Engineer: What surface does this nanobody cover on its target, a bacterial SMc04008-like domain-containing protein?
Target: MTDTRTELEAAVFRRLVQHLRDRPEVQNIDLMNLAGFCRNCLSNWYADAAAEKGEPIDKEAARELVYGMPYAEWKARHQTEATPEQQAAFAAKQAAAHKA
Starting nanobody: QVQLVESGGGLVQAGDSLRLSCAASGRTSSTSAMAWFRQAPGKEREFVAAINENVDLTYYADSVRGRFTISKDNAKNTVNLRMNSLKSEDTAIYYCAANVGGLPVNLPNEKEYNYWGQGTQVTVSS

Predicted complex (target, then binder):
């Protein structure tokens, strides 16, 4: 892996994170139901990578890197209670996977 | 790297309530889900309840829906199971489980969980 490839991947990651920050109306449950991951998944992956390099960060620090603010603040400002439709979609995925 | 310790089990009467707790310690920064499973003597271990911590949504087995409540205390890094209207069928060893570092798409599936507690006995007498 060259330094150039690493820099390109970092640039794409920074662009992705900014794109998500610019669309706070898109809920984590929407992302999860559509694609199987969400903003908190990105922060978890970052925290895992940091730990693997021997430089662990705590969960809230990793979330702040993705959200650009403390996660509790982002939730208060932007997160809505999951709708019955969002909950039903979530539950249906659990039921279907369980039978498999 | 993650340790889960259950507590709160015991002997109760049918119709009673009981609260189980699971304390998580170690490298818990990437915990994505926590769950309760149970195993009665001579039966396969079965799913009870889970919370997906990435989206703050819960999922329950049909047999406990409406009677059991799973919740997370982030300050204490514990997950709780409040069990109301207990029945003799709820008698089992209850296990806490966690998905750390993964992407839990199938909360009822045991394979989603890479850390397990030792279990706590719940006995419901008639």

Analyst: A mostly helical one, with both greasy and polar side chains. All structures and outcomes here are computed, not measured. Numbering runs sequentially along each chain, without an antibody scheme.

Engineer: The first candidate swaps R to S at position 27 in CDR1, where arginine grazes target A51 and E52. Is the association less stable?

Analyst: No, predicted stability is about the same. Serine makes no lasting contact, so arginine probably contributes little. The starting design remains the parent, the best so far.

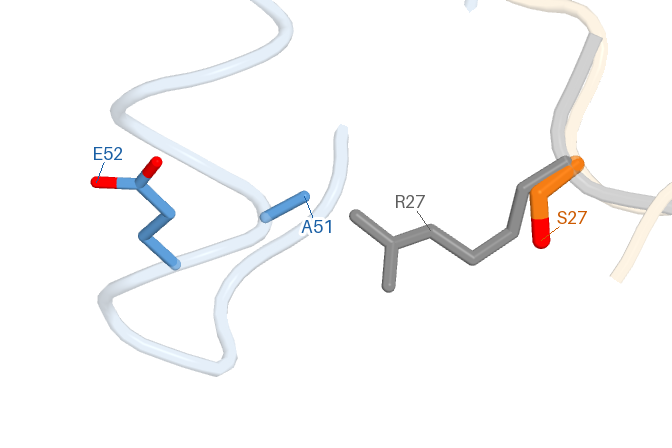
R to S at 27 near target A51 and E52, with the old side chain gray, the new orange and target residues blue. The close-ups each come from a single predicted structure, whose polar contacts are dashed; only those that persist from model to model count as bonds in the text.

Engineer: CDR1's S29 rests against target K59 and hydrogen-bonds to it through the backbone. Where does S to N at position 29 land?

Analyst: On par with the parent in the predictions, so it isn't kept. Asparagine meets target A47 and bonds to the target's I57 backbone, apparently an even trade.

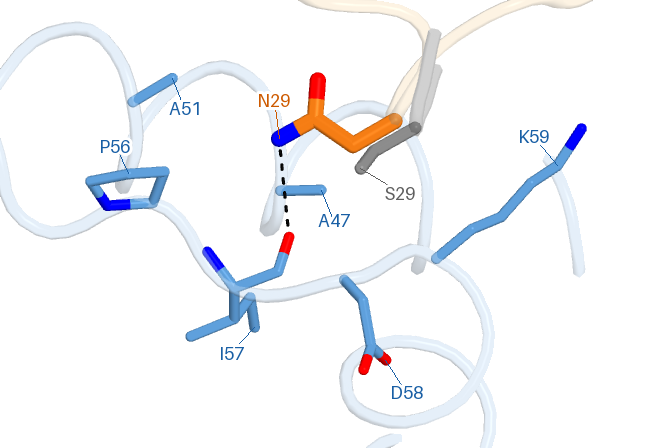
S to N at 29, with target A47, I57 and K59.

Engineer: Binder S30 touches target N44 and hydrogen-bonds to D48. After S to Y at position 30, how well does it bind?

Analyst: About as well, by prediction, and the parent stays. Tyrosine finds target A47 and the I57 backbone, while binder Y59 gains target A95, perhaps offsetting the losses.

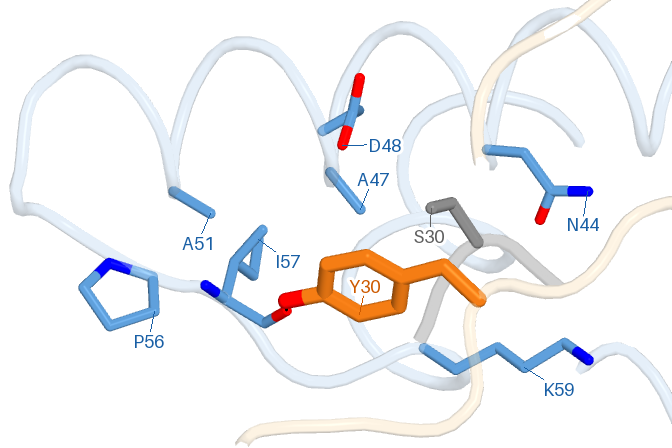
S to Y at 30, with target N44, A47, D48 and I57.

Engineer: Take E to D at position 53 in CDR2 with P to Q at 108 in CDR3. Glutamate skims target N40 and R63, proline Q94 and H98. Better or worse?

Analyst: Neither; the pair is predicted neutral and set aside. Aspartate forms salt bridges with target K59 and R63, while glutamine has no steady partner. Exposed charge pairs may barely repay the water they displace.

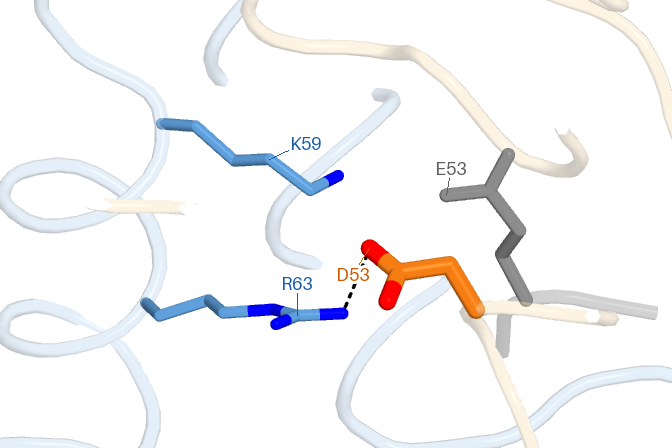
E to D at 53, with target K59 and R63.

Engineer: Does S to E at position 29, with V to L at 55, make it stick better? Serine contacts target K59, and CDR2's valine sits against target N28, I29 and M32.

Analyst: No, predicted binding is worse. Leucine adds target F90, but glutamate only brushes the like-charged target D48, and binder T31 loses its backbone bond to K59. CDR1 may be displaced, though neither swap is isolated.

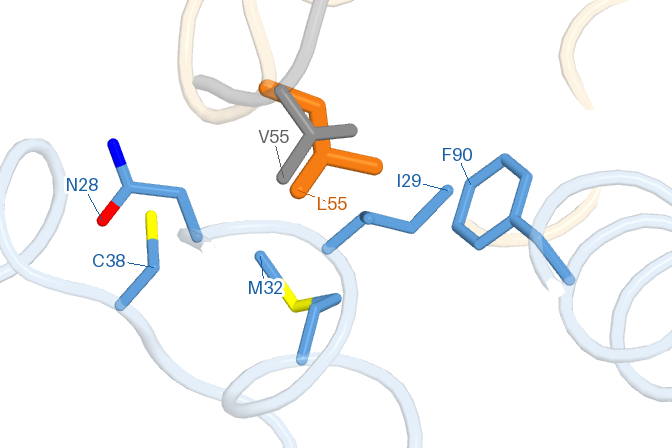
V to L at 55, with target N28, I29, M32 and F90.

Engineer: Do R to Y at position 27 and V to F at 55, replacing those same arginine and valine contacts, destabilize the association?

Analyst: Yes, the modelled association is far less stable. No reliable pose emerges, so crowding by either ring is only a guess.

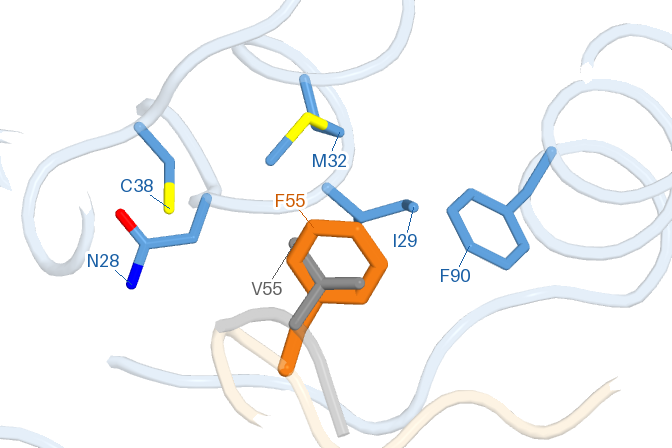
V to F at 55, with target I29, M32 and F90.

Engineer: CDR2's N52 leans on target F90. Where does N to L at position 52 land?

Analyst: Below the parent, as computed. Leucine touches target M32 as well as F90, while binder S30 loses target N44. The contacts don't clearly explain the drop.

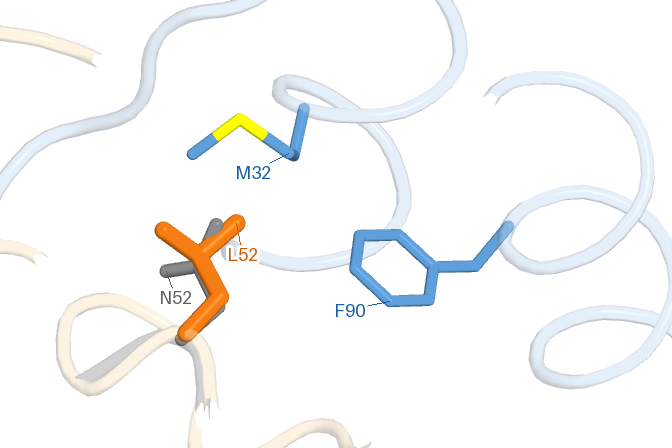
N to L at 52, with target M32 and F90.

Engineer: CDR1's S32 hydrogen-bonds to target N44. How is binding after S to I at position 32?

Analyst: Probably weaker, the prediction says, and the pose is uncertain. Isoleucine lacks the hydroxyl and may be too bulky here.

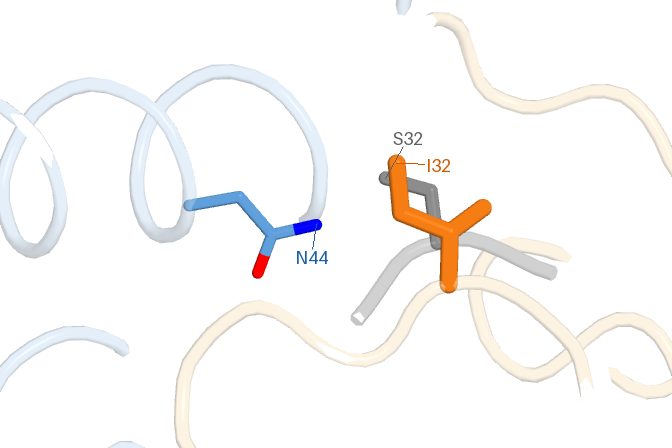
S to I at 32, with target N44.

Engineer: CDR3's P104 has no consistent target contact. Does P to F at position 104 improve or worsen binding?

Analyst: It improves predicted binding, making this the parent. The ring nestles against target M32, G36, F90, K93 and Q94, and its backbone bonds to H98. Binder V55 also reaches F90. Phenylalanine likely buries greasy surface that proline leaves open.

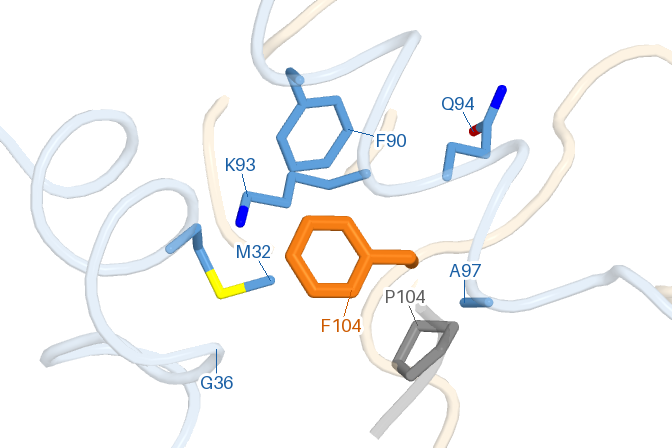
P to F at 104, with target M32, G36, F90, K93 and Q94.

Engineer: CDR3's N106 now lies against target Q94 and H98. Does N to G at position 106 make it stick better?

Analyst: Yes, modelled binding improves, and glycine carries forward. It hardly touches target Q94, but binder Y59 now hydrogen-bonds there and L107 packs there, while framework N74 bonds to target R63. Removing the side chain may let its neighbours settle.

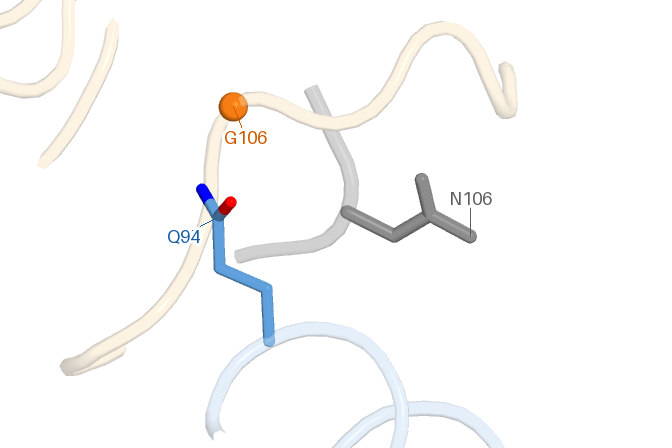
N to G at 106 near target Q94, with the old binder laid onto the new pose.

Engineer: CDR1's T31 bonds to target K59 through its backbone. Does T to I at position 31 make the association less stable?

Analyst: Yes, it is computed to be less stable. The backbone bond survives, so contacts don't explain it; a greasy side chain may suit the lysine poorly.

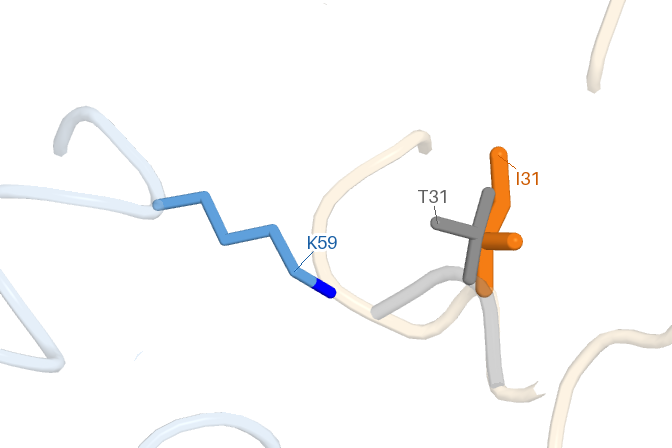
T to I at 31, with target K59.

Engineer: Where does T to I at position 28 with N to L at 54 land? CDR1's threonine brushes target K59. CDR2's asparagine touches target C41 and bonds to N44 and, through its backbone, N40.

Analyst: Above the parent in the predictions, so both carry forward. Isoleucine still just brushes K59. Leucine loses the N44 bond but keeps the backbone bond and fits against N40 and C41. Binder T31 gains a side-chain bond to K59. Snugger packing may help, but the credit belongs to the pair.

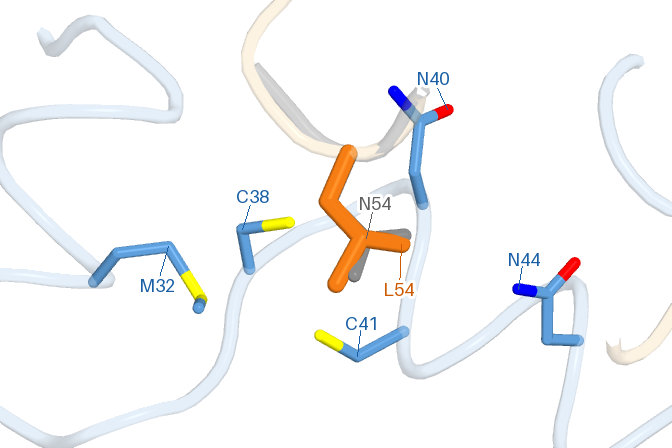
N to L at 54, with target N40, C41 and N44.

Engineer: How is binding after V to S at position 55 and L to I at 103? Valine contacts target I29, M32 and F90; CDR3's leucine skims M32, G36, C41 and F90.

Analyst: Likely weaker, as modelled. Serine retains only F90, and isoleucine no longer reaches C41. Lost hydrophobic cover is plausible, though the swaps can't be separated.

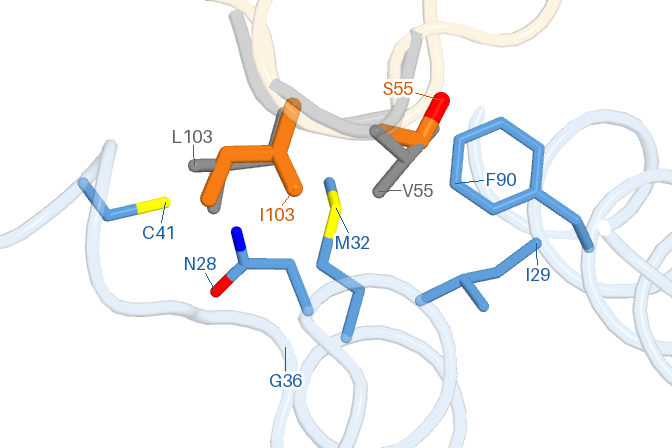
V to S at 55 and L to I at 103, with target I29, M32, C41 and F90.

Engineer: Binder G106 scarcely meets target Q94. Does G back to N at position 106 help or hurt?

Analyst: It hurts predicted binding. Asparagine packs against Q94, but binder T31's side-chain bond and E53's salt bridge to target K59 vanish, despite new contacts from binder S29. This side chain seems to shift the whole fit.

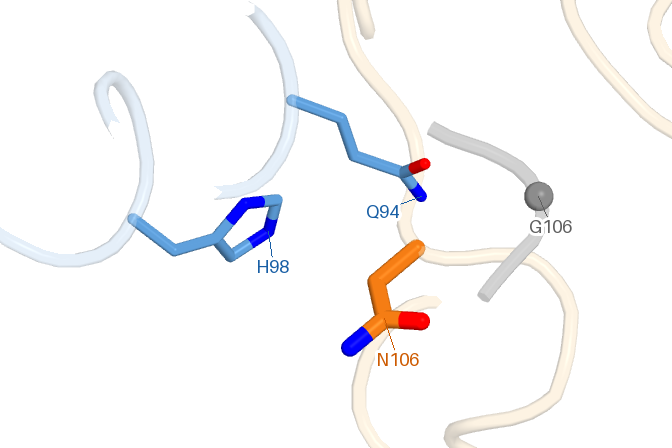
G to N at 106, with target Q94 and H98.

Engineer: Does I to L at position 28 with T to G at 31 make it stick better? Isoleucine grazes target K59, which threonine holds by backbone and side chain.

Analyst: No, computed binding is worse. Leucine has no steady contact and glycine keeps only the backbone bond. The missing hydroxyl may matter, though both positions change.

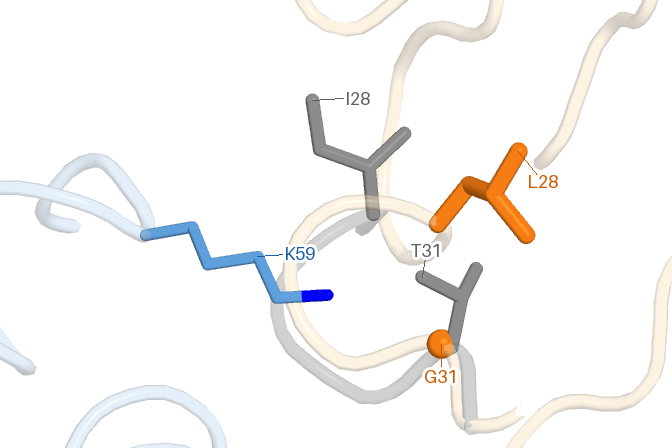
T to G at 31 and I to L at 28, with target K59.

Engineer: Does T to H at position 31 alone, replacing that double hold on target K59, destabilize the association?

Analyst: Yes, predicted stability falls. Histidine only skims target N44 and K59, losing both bonds. Every replacement tried here suggests that threonine's small size and hydroxyl fit best.

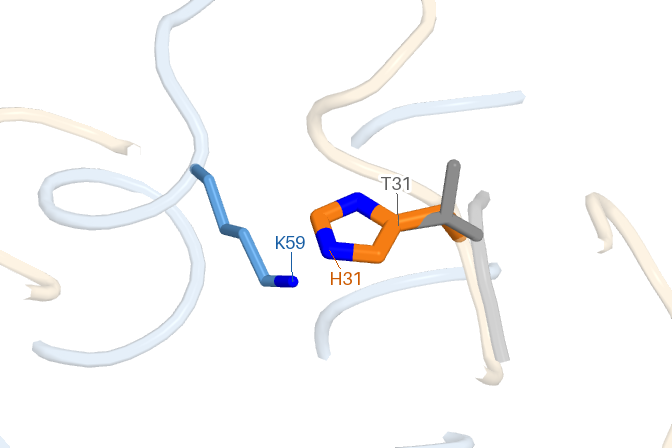
T to H at 31, with target K59.

Engineer: Which design is best overall?

Analyst: The one with I28, L54, F104 and G106. It is predicted to bind far better than the start, with a confidently modelled interface.
Final nanobody: QVQLVESGGGLVQAGDSLRLSCAASGRISSTSAMAWFRQAPGKEREFVAAINELVDLTYYADSVRGRFTISKDNAKNTVNLRMNSLKSEDTAIYYCAANVGGLFVGLPNEKEYNYWGQGTQVTVSS

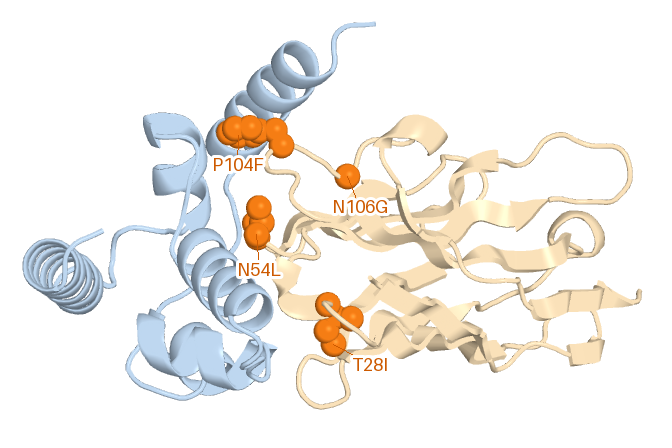
The whole final complex, target pale blue and binder pale orange, with changed side chains as orange spheres.

Engineer: What does this target want from a binder?

Analyst: The predictions favor hydrophobic cover over target I29, M32 and F90, supplied by an aromatic at binder 104, valine at 55 and leucine at 57. They favor leucine at 54 against target N40 and C41, tried only alongside isoleucine at 28. Glycine at 106 appears to leave room for binder Y59 and L107 at target Q94. Around the polar rim, binder T31 and E53 hold target K59, and binder D56 pairs with target K75.

They disfavor replacing binder T31, isoleucine at 32, leucine at 52 and asparagine at 106. Every replacement of binder V55 also fares worse, though always with a second swap. Extra contacts alone don't ensure better predicted binding.